# Minibinder variants against methylated-DNA--protein-cysteine methyltransferase

The target was methylated-DNA--protein-cysteine methyltransferase.

Target sequence: MPSGTMSRMSEELPAYAERVLEVTERIPPGRVMTYGDVAEWLGEGGPRQVGRVMALYGGAVPWWRVVRADGVPLPGSERRALEHYRTEGTPLRETPSGEPRIAMRRARWDGRDERDGGDEAHI

Starting binder sequence: SEEILRQFLELFDEIWDGPGEVSEAETERLRELAEESGYDFEFILGIATMRAQEEAEKRRRAAERNQ

Here is the predicted structure of the unmutated complex.
Amino acid sequence: MPSGTMSRMSEELPAYAERVLEVTERIPPGRVMTYGDVAEWLGEGGPRQVGRVMALYGGAVPWWRVVRADGVPLPGSERRALEHYRTEGTPLRETPSGEPRIAMRRARWDGRDERDGGDEAHI
Amino acid sequence: SEEILRQFLELFDEIWDGPGEVSEAETERLRELAEESGYDFEFILGIATMRAQEEAEKRRRAAERNQ
């Protein structure tokens, strides 16, 4: 079949998955992106499509760095995620109930390669 | 392998679009697929439910204020 018909965009999960996993590996330790941030970085798909990839293949990459927009650690994997956040220095905050959340304003990566400089200290 | 992937994606989408609480039947189906494929059940479930759980929490807070 010619490759241009009914294109394999949504059905070519392995190729899309490689792109999602590559972005995930580029997120610096101590920083995070939301599922929507990853899709926006790629210019393709949305939170669902990124979620599918992470669910299937995310175990091989720093999956804890791709997170919910509200900063809540991944349900069912909270302990494992928190161990990584503490090791990496990912900014956390506490809810009134005492449950930790990612401090998204401080932790969210803008998608640019990490540079020397104190921009994060500027706040 | 391709059939298992297709079944996984169908179930993932059902859970993603659902109300945030997963039935015992859906849980068992996901567990079986995860075991057959080597996928991590709890990891998958957490991701598949995240959007619905955020929406449910938002609605719960709104309902509490209307009481």

All structures and effects on binding described here were predicted by computation, and none was measured.

## 1. p.Trp16Arg, p.Tyr39Leu and p.Gln53Met

Predicted binding was much weaker with p.Trp16Arg, p.Tyr39Leu and p.Gln53Met, so the starting design remained the parent, the best design so far. Binder Trp16, in helix 1, had rested against target Pro47 and Arg48, and loop residue Tyr39 against target Leu56. Binder Gln53, in helix 3, had only grazed the target. The variant could not be placed reliably, leaving no new contacts to explain the loss.

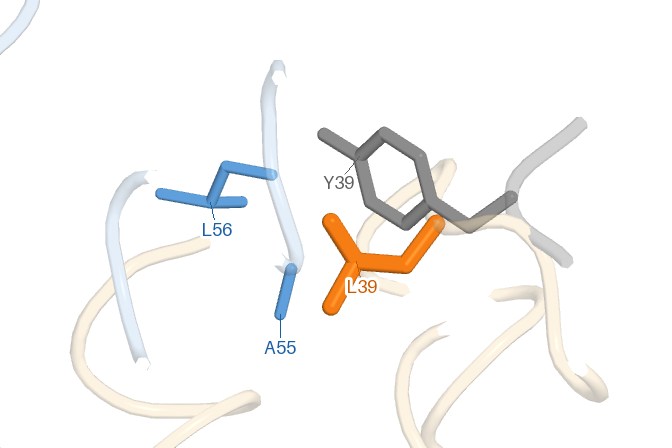
The p.Tyr39Leu site beside target Ala55 and Leu56, with the old side chain in gray, the new one in orange and target residues in blue. Each close-up shows one of several predicted models, with close polar atoms joined by dashes; the text counts only contacts that most of the models share.

## 2. p.Met50Gln

The single mutation p.Met50Gln was expected to help, and this variant became the parent. In binder helix 3, Met50 had lain against target Tyr35 and Arg68. Glutamine formed a hydrogen bond to Tyr35, kept the Arg68 contact and also reached target Leu74 and Pro75. Its amide may have suited the polar edge of this patch while preserving much of methionine's length. Farther along the helix, binder Glu57 gained a salt bridge to target Arg101, though it also approached the like-charged target Asp70.

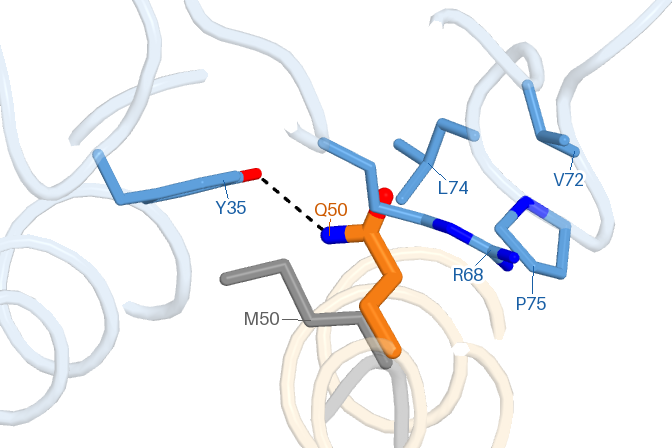
The p.Met50Gln site among target Tyr35, Arg68, Leu74 and Pro75.

## 3. p.Tyr39Phe and p.Gly46Lys

Together, p.Tyr39Phe and p.Gly46Lys were predicted to be strongly deleterious, and the parent was retained. The first removed a hydroxyl from the binder loop next to target Leu56. The second put a long, positive side chain in helix 3, where glycine had scarcely reached target Leu74 and Pro75. No dependable complex emerged, so the contacts offered no explanation.

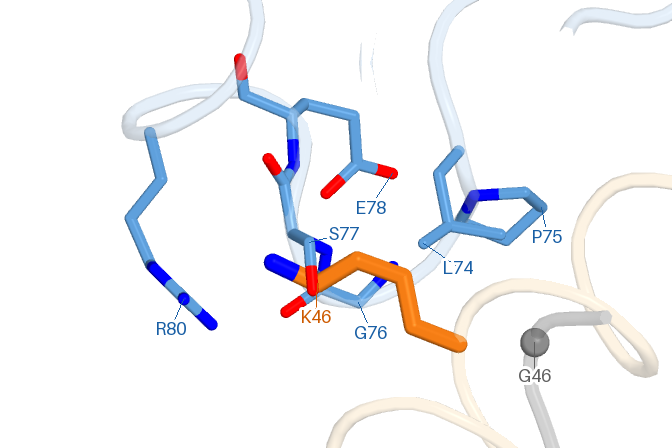
The p.Gly46Lys site near target Leu74, Gly76, Ser77 and Arg80, with the variant superimposed on the parent's pose.

## 4. p.Tyr39Phe, p.Gly46Lys and p.Gln50Met

Combining p.Tyr39Phe and p.Gly46Lys with the reversion p.Gln50Met gave stronger predicted binding, and all three were carried forward. Binder Phe39 touched target Tyr57 as well as Leu56. Binder Lys46 lay along target Leu74 and Gly76 and made hydrogen bonds to the Gly76 backbone and Ser77, despite the nearby positive charge of target Arg80. Binder Met50 gave up the hydrogen bond to target Tyr35 but covered the same patch.

This sequence differed from variant 3 only at position 50. The effect of that residue therefore appeared to depend on its background: glutamine was favored in the starting design, and methionine once Phe39 and Lys46 were present.

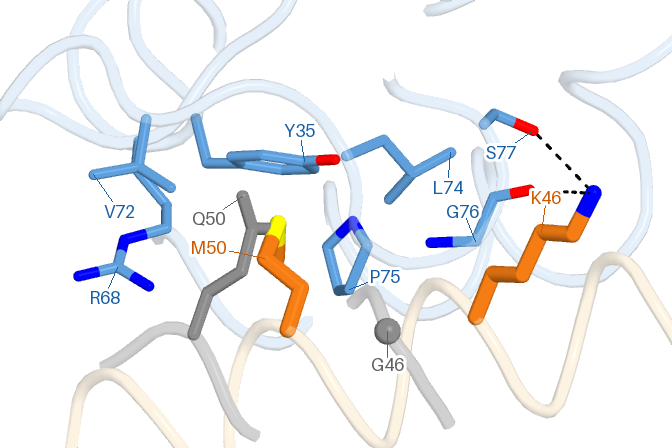
The p.Gln50Met and p.Gly46Lys sites with target Tyr35, Arg68 and Leu74 through Ser77.

## 5. p.Trp16Phe and p.Lys46Ala

The pair p.Trp16Phe and p.Lys46Ala was expected to hurt considerably and was not kept. Binder Trp16 had contacted target Pro47, Arg48 and Gly51, whereas the smaller phenylalanine ring met Gly51 and Arg52. Alanine at binder position 46 still touched target Leu74 but could not supply the hydrogen bonds to Gly76 and Ser77. Either change could have contributed.

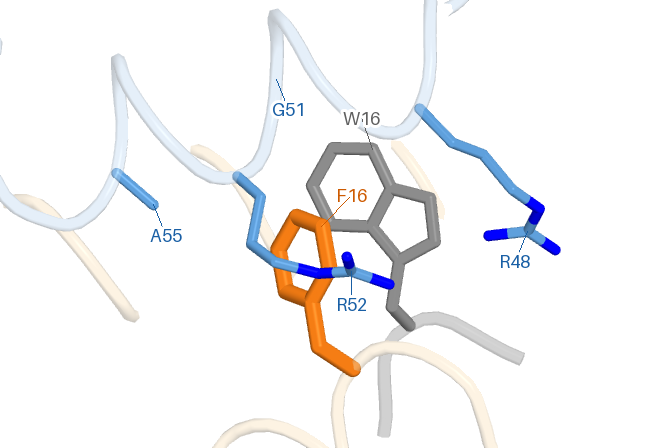
The p.Trp16Phe site near target Arg48, Gly51 and Arg52, with the old binder superimposed on the new pose.

## 6. p.Phe43Leu and p.Glu54Leu

With p.Phe43Leu and p.Glu54Leu, predicted binding was far weaker, and the parent stood. Both sites were in binder helix 3. Phe43 had spanned target Ala55, Gly58, Gly59, Trp63 and Leu74, while Glu54 had leaned on target Arg68. Glycines leave the backbone of a helix exposed, and a flat ring may have covered that surface better than leucine. With two mutations and no trustworthy model of the complex, this remained an inference.

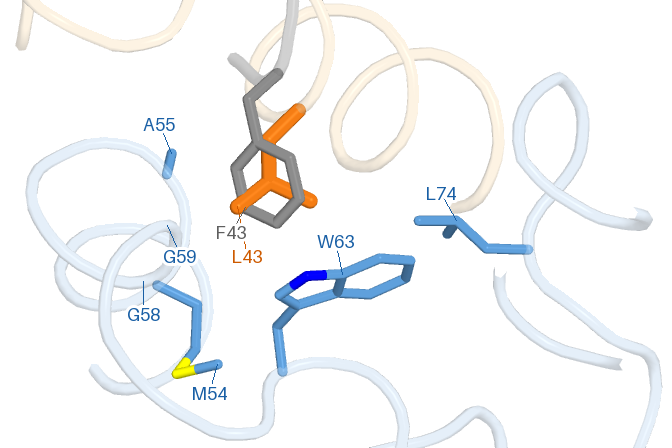
The p.Phe43Leu site facing target Ala55, Gly58, Gly59, Trp63 and Leu74.

## 7. p.Glu2Lys and p.Phe8Ile

The helix 1 mutations p.Glu2Lys and p.Phe8Ile were predicted to be beneficial as a pair, and both entered the parent. Binder position 2 had no persistent target contact before or after, and Ile8 touched target Leu56 as phenylalanine had. Elsewhere, binder Ile44 gained contact with target Leu56, binder Arg51 met target Tyr35, and binder Glu54 formed a hydrogen bond to the backbone of target Ala69. Binder Phe43 and Thr49 lost contact with target Leu74 and Pro75, respectively. The binder may have settled a little differently, but neither mutation could be credited alone.

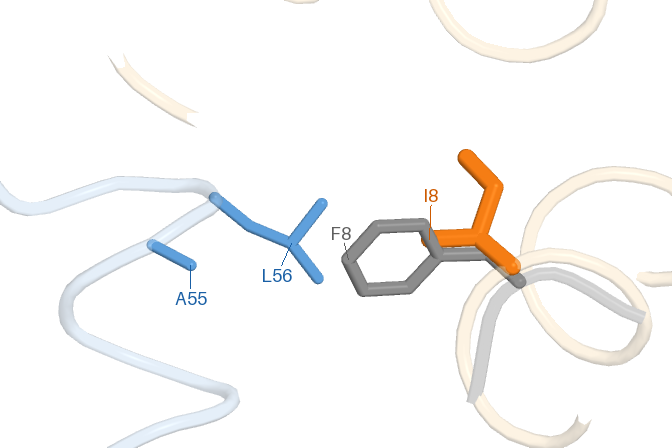
The p.Phe8Ile site next to target Ala55 and Leu56.

## 8. p.Trp16Asn, p.Arg51Leu and p.Glu54Trp

A variant carrying p.Trp16Asn, p.Arg51Leu and p.Glu54Trp had much weaker predicted binding and was dropped. Binder Trp16 had covered target Arg48, Gly51 and Arg52, but asparagine reached only Arg48. Binder Leu51 met target Gly51 in place of Tyr35. Binder Trp54 merely brushed target Arg68 and Ala69, without the backbone hydrogen bond that glutamate had made. The cost may have been spread over all three sites.

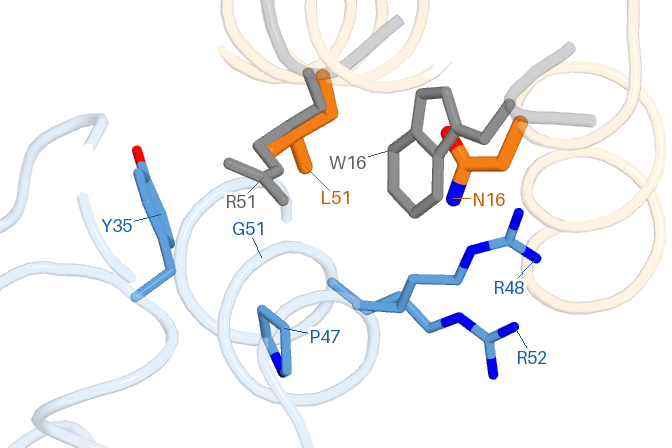
The p.Trp16Asn and p.Arg51Leu sites with target Tyr35, Arg48, Gly51 and Arg52.

## 9. p.Phe43Met, p.Lys46Tyr and p.Gln53Asp

The combination of p.Phe43Met, p.Lys46Tyr and p.Gln53Asp was expected to hurt greatly, leaving the parent in place. It removed the binder's ring from target Gly58, Gly59 and Trp63, and replaced the amine that had bonded to target Gly76 and Ser77. Binder Gln53 had made only marginal contact with target Arg68. The variant's position on the target was too uncertain to show what the replacements did.

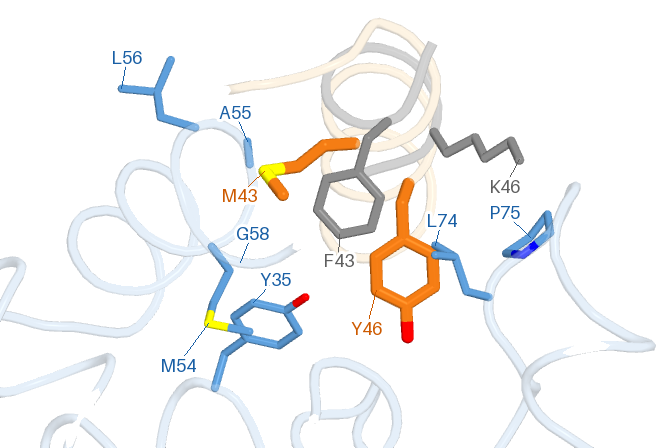
The p.Lys46Tyr and p.Phe43Met sites near target Ala55, Gly58, Leu74 and Pro75, with the variant overlaid on the parent's pose.

## 10. p.Arg51Phe

On its own, p.Arg51Phe was predicted to be roughly neutral, and the parent kept arginine. The new ring in binder helix 3 preserved the contact with target Tyr35 and added Pro47 and Gly51. Meanwhile, binder Trp16 lost target Gly51, and binder Glu54 exchanged its hydrogen bond to target Ala69 for a salt bridge to Arg68. Gains and losses may have approximately cancelled.

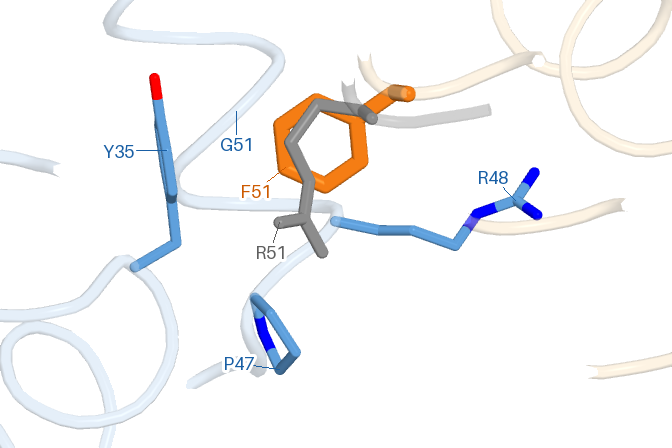
The p.Arg51Phe site beside target Tyr35, Pro47, Arg48 and Gly51.

## 11. p.Phe12Tyr and p.Asp13Tyr

Predicted binding became far weaker with p.Phe12Tyr and p.Asp13Tyr, and neither was retained. In helix 1, binder Phe12 had nestled against target Arg52, Ala55 and Leu56, and binder Asp13 had formed salt bridges with target Arg48 and Arg52. An added hydroxyl in a largely nonpolar contact and the loss of a complementary charge were both plausible causes, but there was no reliable bound structure to distinguish them.

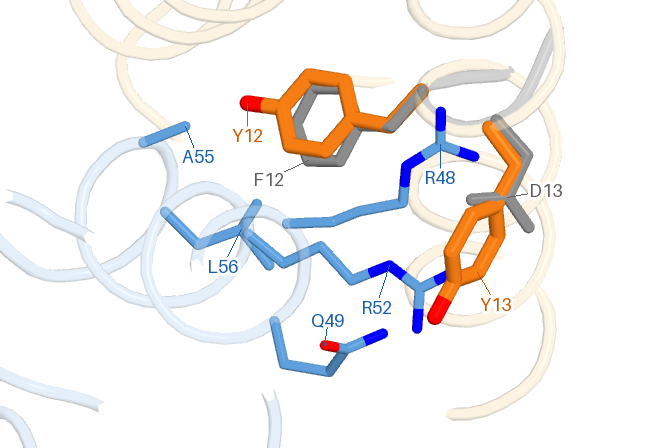
The p.Asp13Tyr and p.Phe12Tyr sites near target Arg48, Arg52, Ala55 and Leu56, with the variant placed on the parent's pose.

## 12. p.Lys46Leu

The lone mutation p.Lys46Leu was predicted to be highly deleterious, so lysine stayed. Leucine touched target Leu74 and Ser77, but its hydrocarbon side chain could not hydrogen-bond to Ser77 or the Gly76 backbone. Contacts in helix 1 shifted too, with binder Trp16 losing target Gly51 and Arg52. Because this variant isolated position 46, it suggested that nonpolar contact with the target loop was a poor substitute for lysine's hydrogen bonds.

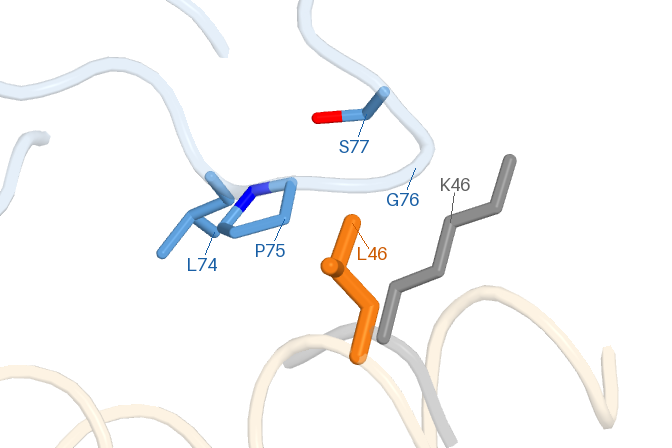
The p.Lys46Leu site against target Leu74, Pro75, Gly76 and Ser77.

## 13. p.Trp16Glu and p.Phe43Ser

Introducing p.Trp16Glu and p.Phe43Ser was expected to hurt severely, and the parent was unchanged. The binder lost one aromatic side chain from target Arg48, Gly51 and Arg52 and another from target Gly58, Gly59 and Trp63. Smaller polar residues probably could not cover these surfaces, although no credible bound arrangement was obtained.

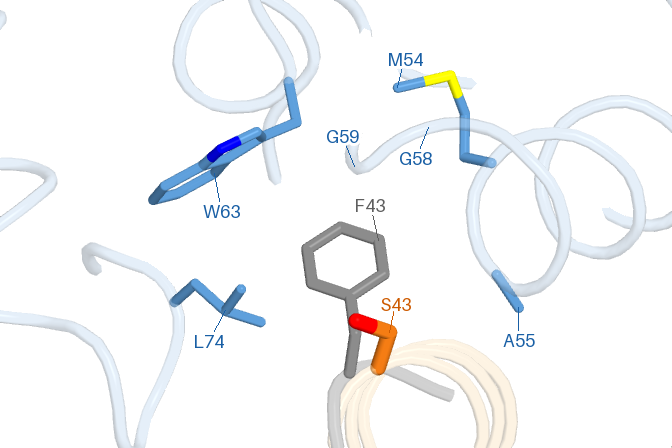
The p.Phe43Ser site near target Gly58, Gly59 and Trp63, with the variant overlaid on the parent's pose.

## 14. p.Trp16Glu

With p.Trp16Glu alone, predicted binding was weaker, and tryptophan was kept. Binder Glu16 formed a salt bridge with target Arg48 but no longer reached Gly51 or Arg52. The new charge pair apparently did not make up for the broad face of the indole ring. The loss was milder than in variant 13, which implied that p.Phe43Ser had done additional harm there.

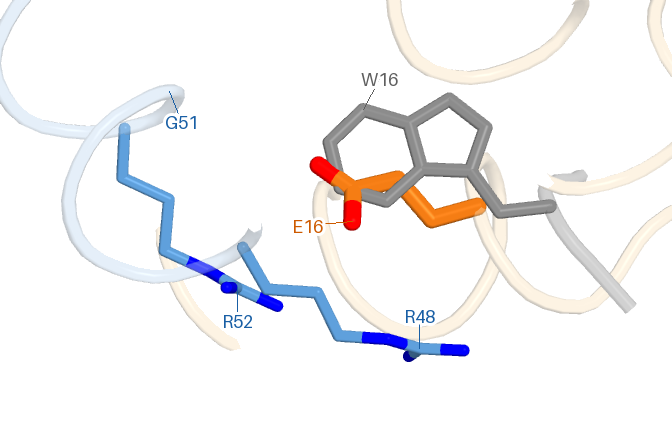
The p.Trp16Glu site beside target Arg48, Gly51 and Arg52.

## 15. p.Phe12Ile and p.Lys46Arg

The variant with p.Phe12Ile and p.Lys46Arg was predicted to be strongly deleterious and was set aside. Binder Ile12 still met target Arg52 and Leu56 but lost Ala55. Binder Arg46 preserved the hydrogen bonds to target Gly76 and Ser77 while coming close to the positive target Arg80. The salt bridge from binder Glu55 to target Arg48 also disappeared. Poorer packing or charge repulsion may have contributed; keeping the loop hydrogen bonds was evidently not enough.

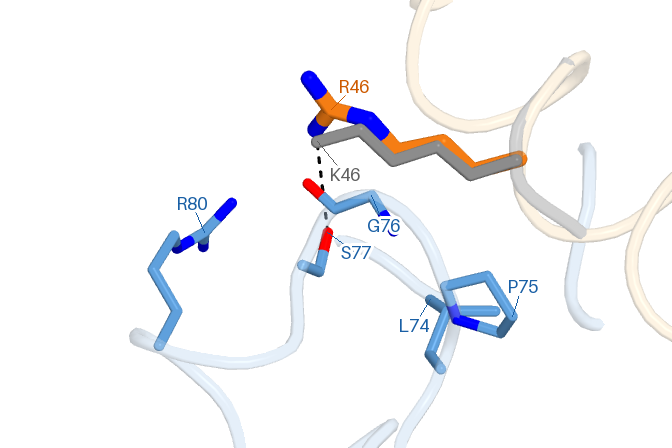
The p.Lys46Arg site with target Leu74, Gly76, Ser77 and Arg80.

## 16. p.Trp16Lys and p.Lys46Tyr

Much weaker binding was predicted for p.Trp16Lys with p.Lys46Tyr, and neither was carried forward. The first put a positive charge where the binder's indole had lain against target Arg48 and Arg52. The second put a rigid ring where flexible lysine had reached target Gly76 and Ser77. Repulsion and poor fit were possible, but the variant had no well-defined placement in which to check them.

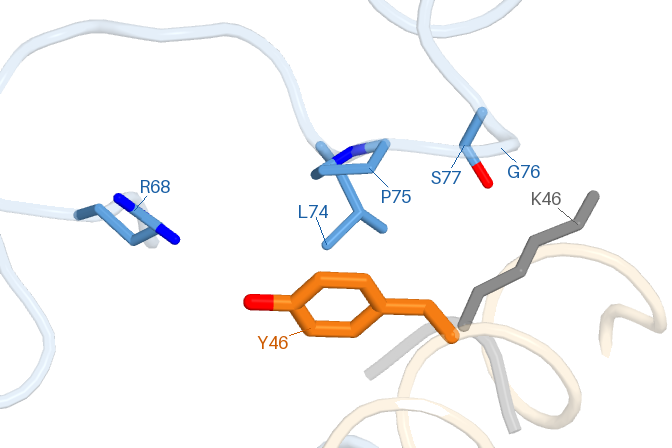
The p.Lys46Tyr site near target Arg68 and Leu74 through Ser77.

## 17. p.Leu5Trp

The mutation p.Leu5Trp was expected to hurt, and the parent kept leucine. Early in binder helix 1, Leu5 had only skimmed target Leu56 and Tyr57. Tryptophan reached target Leu13, but contacts along the helix rearranged: binder Phe12 traded target Leu56 for Gly51, and binder Trp16 lost target Gly51 and Arg52 while gaining Pro47. The added bulk may have nudged the helix away from a better fit.

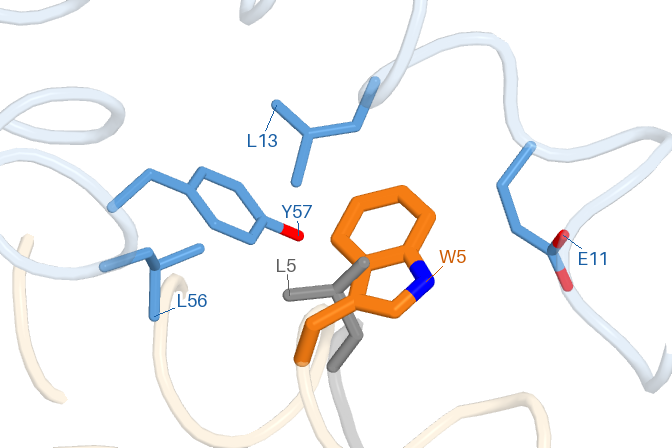
The p.Leu5Trp site among target Glu11, Leu13, Leu56 and Tyr57.

## 18. p.Leu9Ser, p.Asp13Lys and p.Lys46Arg

Taken together, p.Leu9Ser, p.Asp13Lys and p.Lys46Arg were predicted to be highly deleterious and were not adopted. Binder Leu9 had rested on target Arg52, binder Asp13 had paired with target Arg48 and Arg52, and binder Lys46 had bonded to the target loop. Reversing a charge beside two arginines was a likely liability, but the complex could not be modelled with any certainty and the effects were not separated.

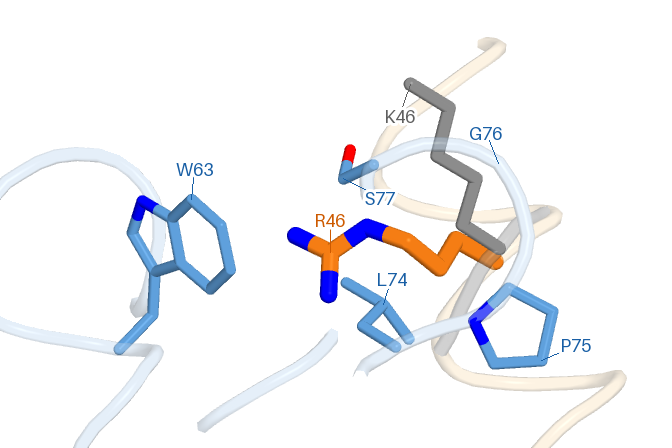
The p.Lys46Arg site near target Trp63 and Leu74 through Ser77, with the variant superimposed on the parent's pose.

## The final design and what the predictions favored

Variant 7 was the best design overall. It carried p.Glu2Lys, p.Phe8Ile, p.Tyr39Phe and p.Gly46Lys, with position 50 restored to methionine. Its predicted binding was much stronger than that of the starting design, and its interface was modelled with confidence.

Final binder sequence: SKEILRQILELFDEIWDGPGEVSEAETERLRELAEESGFDFEFILKIATMRAQEEAEKRRRAAERNQ

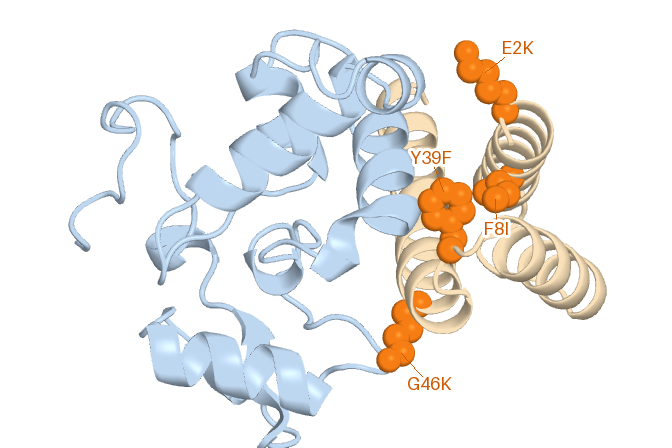
The whole final complex, with the target in pale blue, the binder in pale orange and side chains that differ from the start as orange spheres.

In binder helix 1, the predictions favored aromatic and acidic side chains facing the target helix that carried Arg48 and Arg52. Binder Phe12 and Trp16 supplied broad packing surfaces, while Asp13 and Asp17 supplied salt bridges. Of these, only Trp16 was changed alone, and Asp17 was never varied. Target Leu56 was met by nonpolar binder residues: Ile8, Phe12, loop residue Phe39 and helix 3 residue Ile44.

In helix 3, the predictions favored an aromatic Phe43 over target Gly58, Gly59 and Trp63, and a long hydrogen-bond donor, Lys46, reaching target Gly76 and Ser77. Alongside binder Phe39 and Lys46, methionine was preferred to glutamine at position 50, facing target Tyr35, Arg68, Leu74 and Pro75. Binder position 51 accepted either arginine or phenylalanine.

Single mutations argued against leucine at binder position 46, glutamate at 16 and a bulky tryptophan at 5. Combined mutations argued, less directly, against replacing Phe12 or Phe43, removing the negative charge at 13, or adding positive charge at 13 or 16 opposite the target's arginines.